Interviewer: The target is a response regulator from an Acidobacteriaceae bacterium: MKVLVADDDRDQLSLRCMLLGRSGFETLPAGTAAFALDLAAAHRPSCAVLDLRFPTRERGLQLIRDLKALDPALRIVVLTGADAHRLAQAPEKTLIDAIITKGSPSSALIEKLRAFASQPGCDG

The starting nanobody, numbered sequentially along its chain, is: QVQLVESGGGLVQAGGSLRLSCAASGRLTIDQVIGWFRQAPGKEREFVAAIFLINNLTYYADSVKGRFTISRDNAKNTVYLQMNSLKPEDTAVYYCAAVDITYYYGGDAERFEYWGQGTQVTVSS

Predicted complex (target, then binder):
């Protein structure tokens, strides 16, 4: 399963790619929203794992909208810090398939992605 | 800091092969992308190939797809460009370059932070 990984923090992007790679996912790393969209268009990944602040919350929300416009079937997992409550209030929450709080065990992300990989497509 | 040194260039007849090496004097980290670029006389530097060190994801310019292969040897801190089926239009100075994974965008040379000195490849007809 191909997973787009978007984070403008070098250490986090690399760590996440290593984590998911060790778990059997093919990762597509992007440090900018523009490159994330190019990768999504070219590779058509099944899931995206996005830091909400990319580099700001507003730019992260814009990326979520752009990715869903590009590929409505793309499942979006958002990683967020203490802002989970504010994200639940955002109109974009309807575009997000999972929210994982930073600091959660690394297995939480892996289990969520595996659950998506085992699901057939949407019921028509 | 990373210093990059290219080697393996030379003169070869059309249809032949060369393998270029890009050796790093500092440690390459998994958070870097290594690219090969080339510049022919009177032309702008153009993207050839790139490899993401984190997962070995690779990209190639259309002009070299199927003929060139980028690879790495983790043990030797070295990235290679295998060039097969060489053509006279492949004649150029070939440069190795490195960029942080978060700055990489589509082989844009202006994004690359560290550059080697270059190695000449000349393909005769």
């Amino acid at each position: 399963m191909k997973v787009l990984v978007a984070d403008d923090d070098r250490d986090q992007l690399s760590l996440r790619c290593m984590l998911l790679g060790r778990s059997g996912f093919e990762t597509l790393p992007a440090g900018t929203a523009a490159f994330a969209l190019d990768l999504a268009a070219a590779h058509r990944p099944s899931c995206a794992v996005l830091d909400l602040r990319f580099p700001t919350r507003e730019r992260g929300l814009q990326l979520i909208r752009d990715l869903k416009a590009l590929d409505p079937a793309l499942r979006i997992v958002v990683l967020t810090g203490a802002d989970a409550h504010r994200l639940a209030q955002a109109p974009e929450k309807t575009l997000i398939d999972a929210i994982i709080t930073k600091g959660s065990p690394s297995s939480a992300l892996i289990e969520k992605l595996r659950a998506f990989a085992s699901q057939p497509g949407c019921d028509g | 800091q990373v210093q990059l040194v290219e080697s393996g260039g030379g003169l070869v007849q059309a249809g032949g092969s060369l393998r270029l090496s890009c050796a790093a004097s500092g440690r390459l980290t998994i958070d870097q992308v290594i690219g090969w670029f080339r510049q022919a006389p009177g032309k702008e530097r153009e993207f050839v190939a790139a490899i993401f060190l984190i997962n070995n994801l690779t990209y190639y310019a259309d002009s070299v797809k199927g003929r060139f292969t980028i690879s790495r040897d983790n043990a030797k801190n070295t990235v290679y460009l295998q060039m097969n089926s060489l053509k006279p239009e492949d004649t150029a100075v070939y440069y190795c370059a490195a960029v942080d994974i978060t700055y990489y965008y589509g082989g844009d040379a202006e994004r690359f932070e560290y550059w080697g000195q270059g190695t000449q490849v000349t393909v005769s007809s």

Designer: Every structure and binding outcome here is a computed prediction, not a measurement.

Interviewer: What happens with Leu57→Lys/Tyr104→Gly, in the binder's CDR2 and CDR3?

Designer: Predicted affinity is far lower, so the starting design remains the reference. There, Leu57 rests against the target's Leu28 and Tyr104 against its Phe35. The candidate has no reliable binding position. Giving up nonpolar contacts is a plausible cause, but the two changes cannot be judged separately.

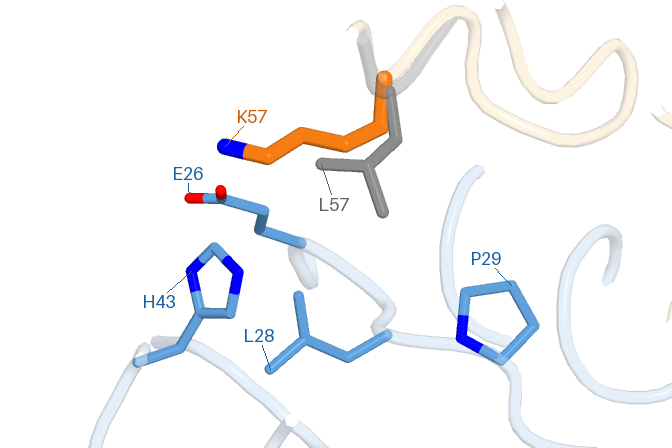
Leu57→Lys laid onto the reference pose near target Leu28, Pro29 and His43, with the old side chain gray, the new one orange and target residues blue. These views use one predicted model apiece and draw its polar contacts as dashes; the text follows the consensus of the predictions, so the two can differ.

Interviewer: How does Thr102→Val in CDR3 fare?

Designer: It ranks higher and becomes the reference. Both side chains lie against the target's Asp8, Arg10, Leu13 and Gly31. Valine keeps threonine's branched shape but swaps a hydroxyl for a methyl, which probably suits Leu13 and the nonpolar stem of Arg10.

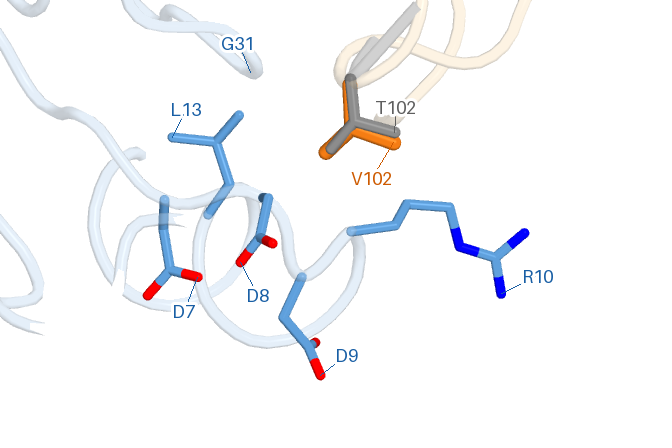
Thr102→Val with target Asp8, Arg10, Leu13 and Gly31.

Interviewer: And Tyr105→Trp, in the same loop?

Designer: The predicted effect is negative, so tyrosine stays. Either ring contacts the target's Ala34 and Phe35, which leaves the difference unexplained. Tryptophan does lack the hydroxyl that hydrogen-bonds to target Asp38 in the starting design, though that bond is not seen in every model.

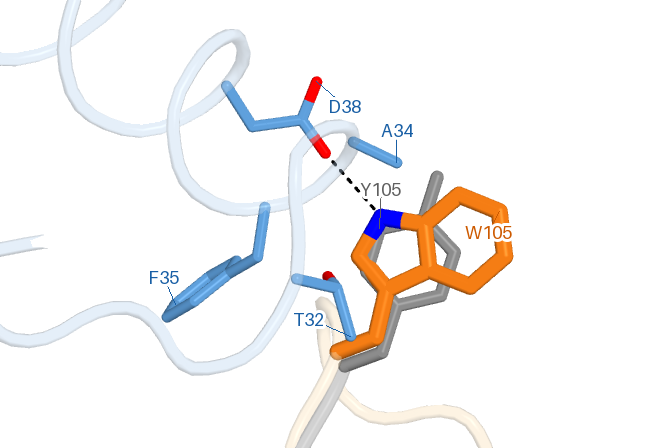
Tyr105→Trp with target Ala34, Phe35 and Asp38.

Interviewer: What about Val102→Leu?

Designer: It is a poorer predicted binder, and valine is kept. Leucine still meets the target's Asp8 and Arg10, but trades Leu13 and Gly31 for Asp9. The longer side chain seems to fit less well, ending up among charged residues.

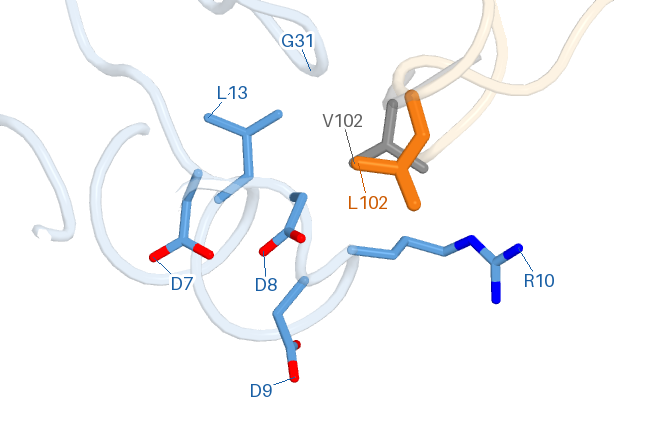
Val102→Leu with target Asp8, Asp9, Arg10, Leu13 and Gly31.

Interviewer: What does Asp31→Asn/Gly106→Asn do, in CDR1 and CDR3?

Designer: The pair is computed to be favorable, and both changes enter the reference. The binder's Asp31 forms a salt bridge with target Arg10 but sits near the like charge of Asp11. Neutral Asn31 gives up both the bridge and the repulsion, stays against Arg10 and hydrogen-bonds to target Ser14.

Meanwhile, Gly106 only grazes the target's Phe35, whereas Asn106 lies against it and hydrogen-bonds to Asp38. Either change, or both, could account for the gain.

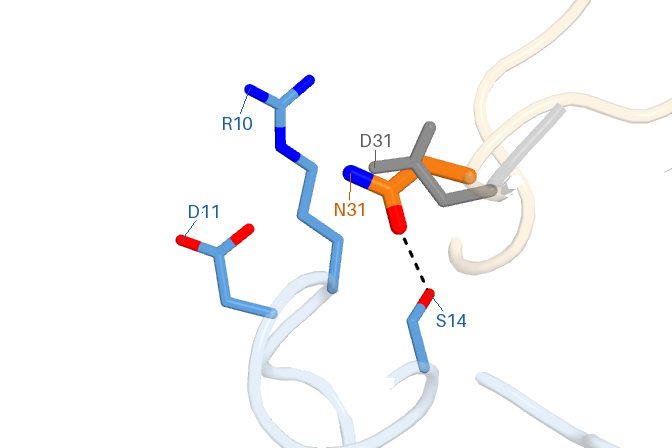
Asp31→Asn with target Arg10, Asp11 and Ser14.

Interviewer: How about Ile54→Val in CDR2?

Designer: Predicted affinity is higher, making this the new reference. Isoleucine touches the target's Ser14 and Met18, and valine adds Cys17. The smaller side chain may let the binder settle closer to that helix, since its Ile30 also gains Ser14 and its Ile101 gains Arg10. In exchange, Phe52 loses contact with target Phe35, and Tyr59 loses a hydrogen bond to target His43.

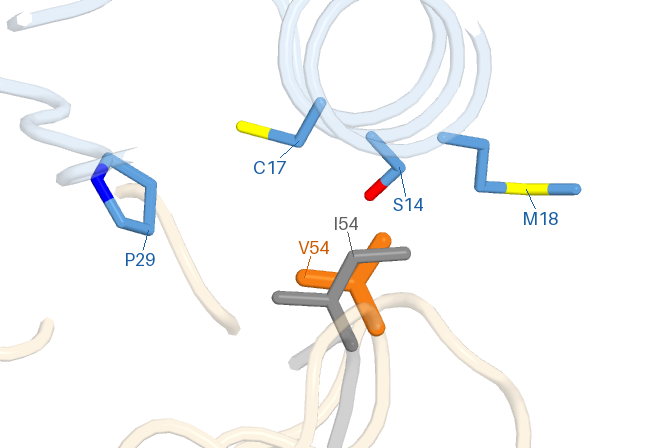
Ile54→Val with target Ser14, Cys17 and Met18.

Interviewer: What comes of Asn106→Leu?

Designer: It ranks far lower, so asparagine stays. Asn106 touches the target's Phe35 and hydrogen-bonds to Asp38, while the leucine candidate cannot be placed with confidence. Leucine is similar in size but offers no hydrogen bond, and a greasy group beside the carboxylate may be costly.

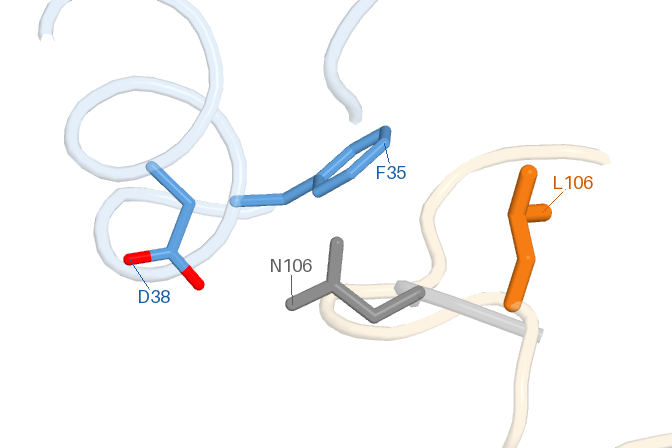
Asn106→Leu laid onto the reference pose near target Phe35 and Asp38.

Interviewer: And Phe52→Val in CDR2?

Designer: The predicted effect is about neutral, and the reference is unchanged. Phenylalanine rests on the target's Pro29, which valine hardly reaches. That ring contact apparently contributes little.

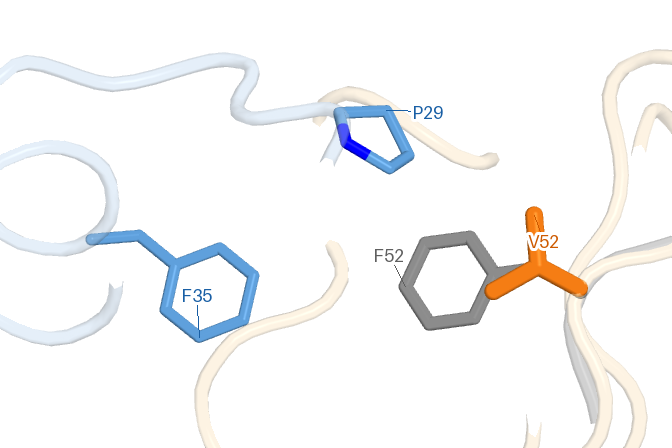
Phe52→Val with target Pro29 and Phe35.

Interviewer: What does Asn55→Arg do in that loop?

Designer: It is computed to be strongly unfavorable and is dropped. Asn55 hydrogen-bonds to the target's strand residue Thr27, including its backbone. Arginine instead reaches Met18 and Gly21, bonding to the Gly21 backbone. The binder shifts, and its Leu57 leaves target Leu28. The short amide seems to hold the loop against the strand in a way the long side chain cannot.

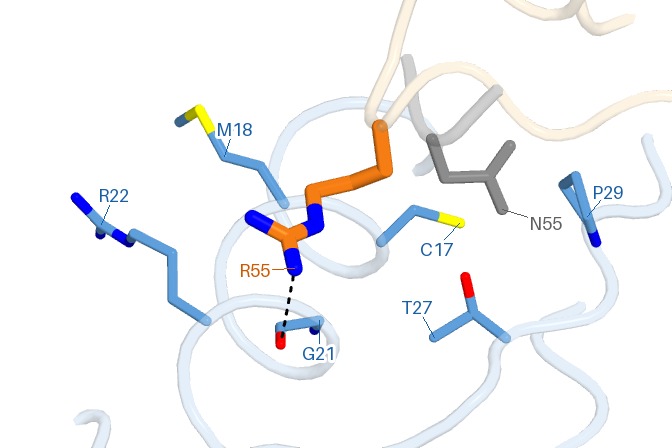
Asn55→Arg with target Met18, Gly21 and Thr27.

Interviewer: How does Phe52→Val/Asn106→Pro compare?

Designer: It ranks lower, and neither change is kept. Val52 again only brushes the target's Pro29. Pro106 keeps the Phe35 contact but loses the Asp38 hydrogen bond. New contacts, from binder Tyr59 to Phe35 and from Val102 to Asp9 and Leu13, do not compensate. Since Val52 alone is about neutral, proline is the likelier cause, through the missing bond or a stiffer backbone.

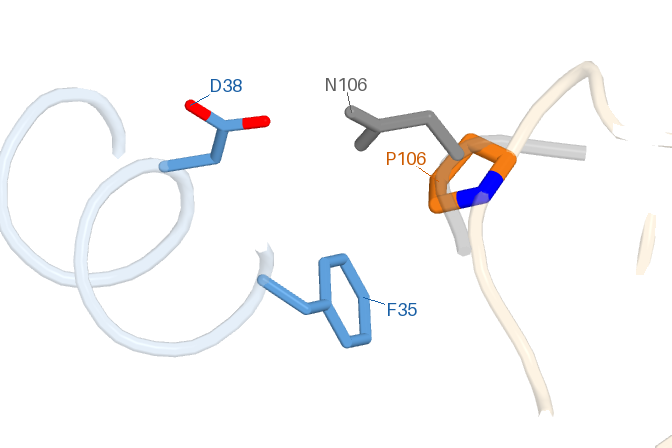
Asn106→Pro with target Phe35 and Asp38.

Interviewer: What about Tyr104→Ile?

Designer: This is a much poorer predicted binder, so Tyr104 remains. Its ring lies against the target's Phe35, and with isoleucine no dependable pose emerges. Together with the earlier glycine candidate, this suggests that the site needs a broad aromatic face, which a branched hydrophobic group cannot supply.

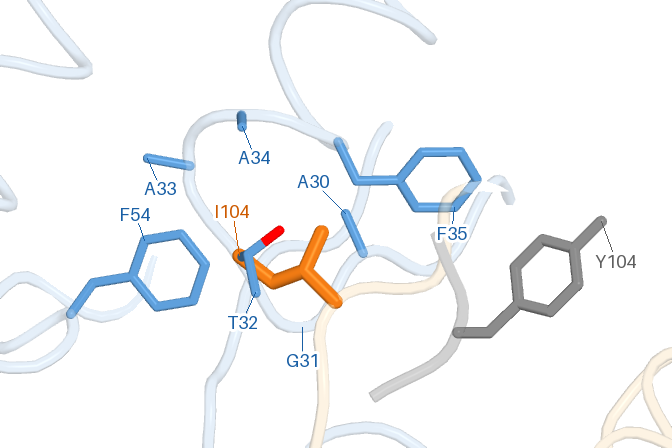
Tyr104→Ile laid onto the reference pose near target Thr32, Ala34 and Phe35.

Interviewer: And Tyr59→Leu in CDR2?

Designer: Predicted affinity is about the same, and the reference stands. By now Tyr59 only skims the target's Leu28, Leu39 and His43, and leucine is just as lightly engaged with Phe35 and His43. Binder Phe52 regains Phe35 and Asn106 presses against Asp38, with no clear benefit. Position 59 looks peripheral.

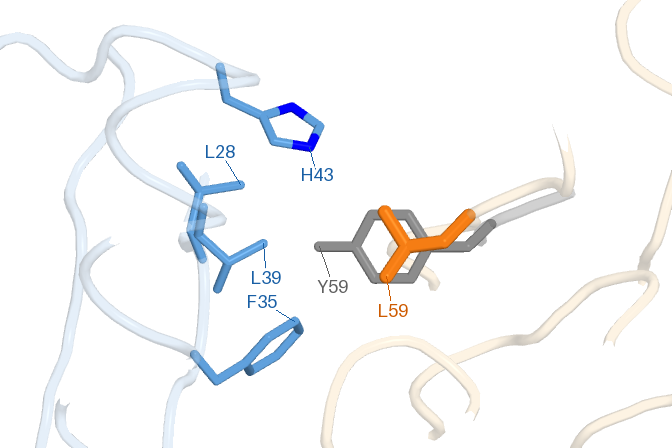
Tyr59→Leu with target Leu28, Phe35, Leu39 and His43.

Interviewer: What happens with Phe52→Val/Phe112→Tyr, the latter in CDR3?

Designer: The predicted effect is negative, so both are set aside. Val52 loosens the contact with target Pro29 as before, and neither residue at 112 touches the target consistently. The neutral result for Val52 alone points to Tyr112 or the combination, but the contacts do not say why.

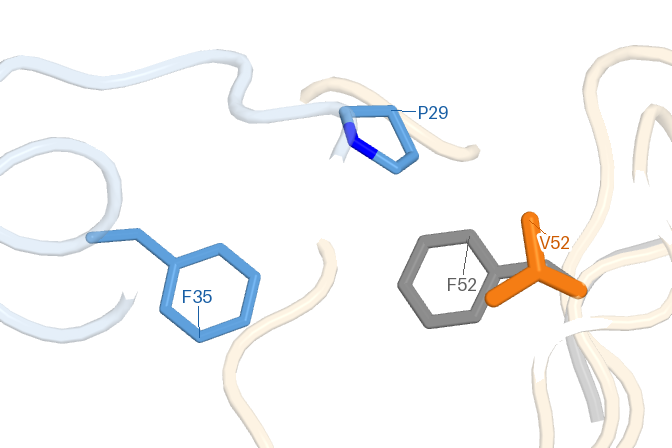
Phe52→Val with target Pro29 and Phe35.

Interviewer: How does Asp100→Tyr in CDR3 fare?

Designer: Predicted affinity is far lower, and aspartate stays. Asp100 lies against the target's Arg10 and forms the remaining salt bridge to it. The tyrosine candidate has no convincing placement, probably because the charge pairing is lost, although the ring's bulk may also matter.

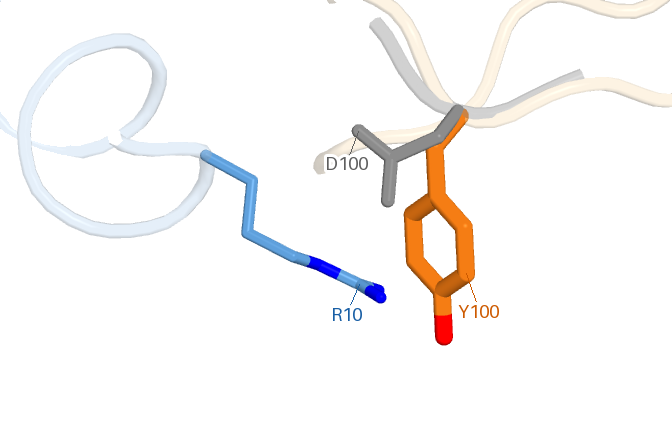
Asp100→Tyr laid onto the reference pose near target Arg10.

Interviewer: And Ile101→Glu, next door?

Designer: It ranks far lower and is not kept. Ile101 sits among the target's Arg10, Leu13 and Pro29, whereas glutamate leaves the binding position uncertain. Even with an arginine nearby, burying a charge against leucine and proline is likely to be expensive.

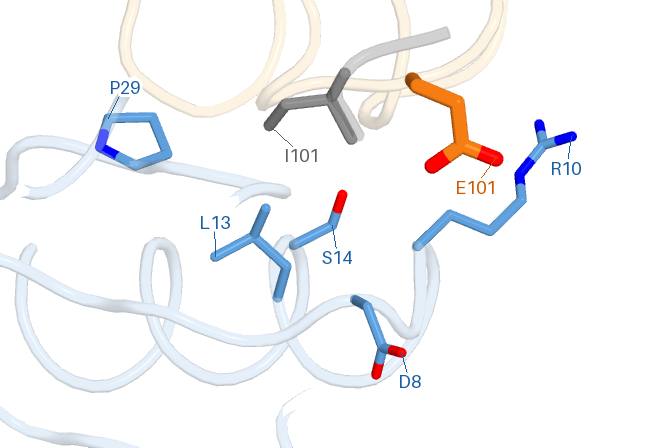
Ile101→Glu laid onto the reference pose near target Arg10, Leu13 and Pro29.

Interviewer: What does Gln32→Tyr/Phe52→Val do, in CDR1 and CDR2?

Designer: It ranks about level, so the reference holds. The binder's Gln32 has no lasting target contact, and tyrosine only grazes Arg10. Val52 once more has little contact with target Pro29. Neither position appears to bear much of the interface.

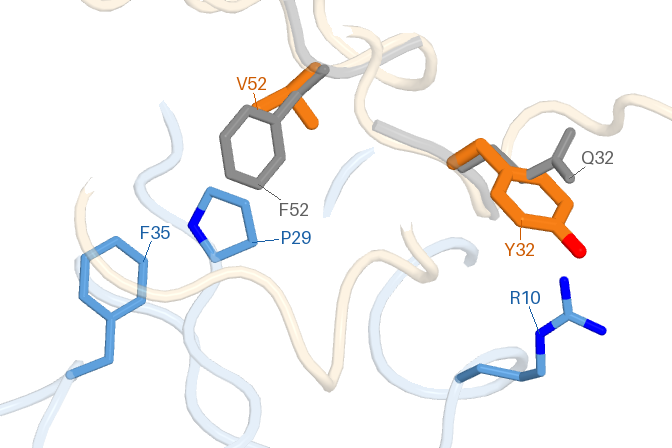
Gln32→Tyr/Phe52→Val with target Arg10, Pro29 and Phe35.

Interviewer: Which design comes out best overall?

Designer: The one carrying Asp31→Asn/Ile54→Val/Thr102→Val/Gly106→Asn. It ranks far higher than the start, and its interface is predicted with confidence. Its sequence is: QVQLVESGGGLVQAGGSLRLSCAASGRLTINQVIGWFRQAPGKEREFVAAIFLVNNLTYYADSVKGRFTISRDNAKNTVYLQMNSLKPEDTAVYYCAAVDIVYYYNGDAERFEYWGQGTQVTVSS

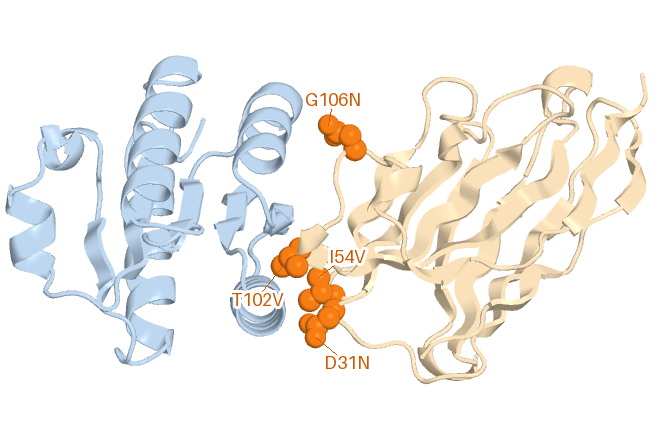
The whole final complex, with the target pale blue, the binder pale orange and side chains that differ from the start as orange spheres.

Interviewer: So what does this target want from a binder?

Designer: The predictions favor a CDR3 that covers two patches. Around the target's Arg10, Leu13 and Pro29, they favor acidic Asp100, hydrophobic Ile101 and compact Val102. Around its Phe35 and Asp38, they favor tyrosines at 104 and 105 and a hydrogen-bonding asparagine at 106.

In CDR2, small Val54 suits the target's Cys17 and Met18, and Asn55 anchors to its Thr27. Leu57 covers target Leu28, though it is never changed alone. Neutral Asn31 hydrogen-bonds to the target's Asp11 and Ser14 in the best design, but its own contribution is not isolated either.

Binder positions 32, 52 and 59 appear tolerant of the changes tried. The predictions argue against extra bulk at 54, 55, 102 or 105, a negative charge at 101, and losing the acid at 100, the ring at 104 or the amide at 106.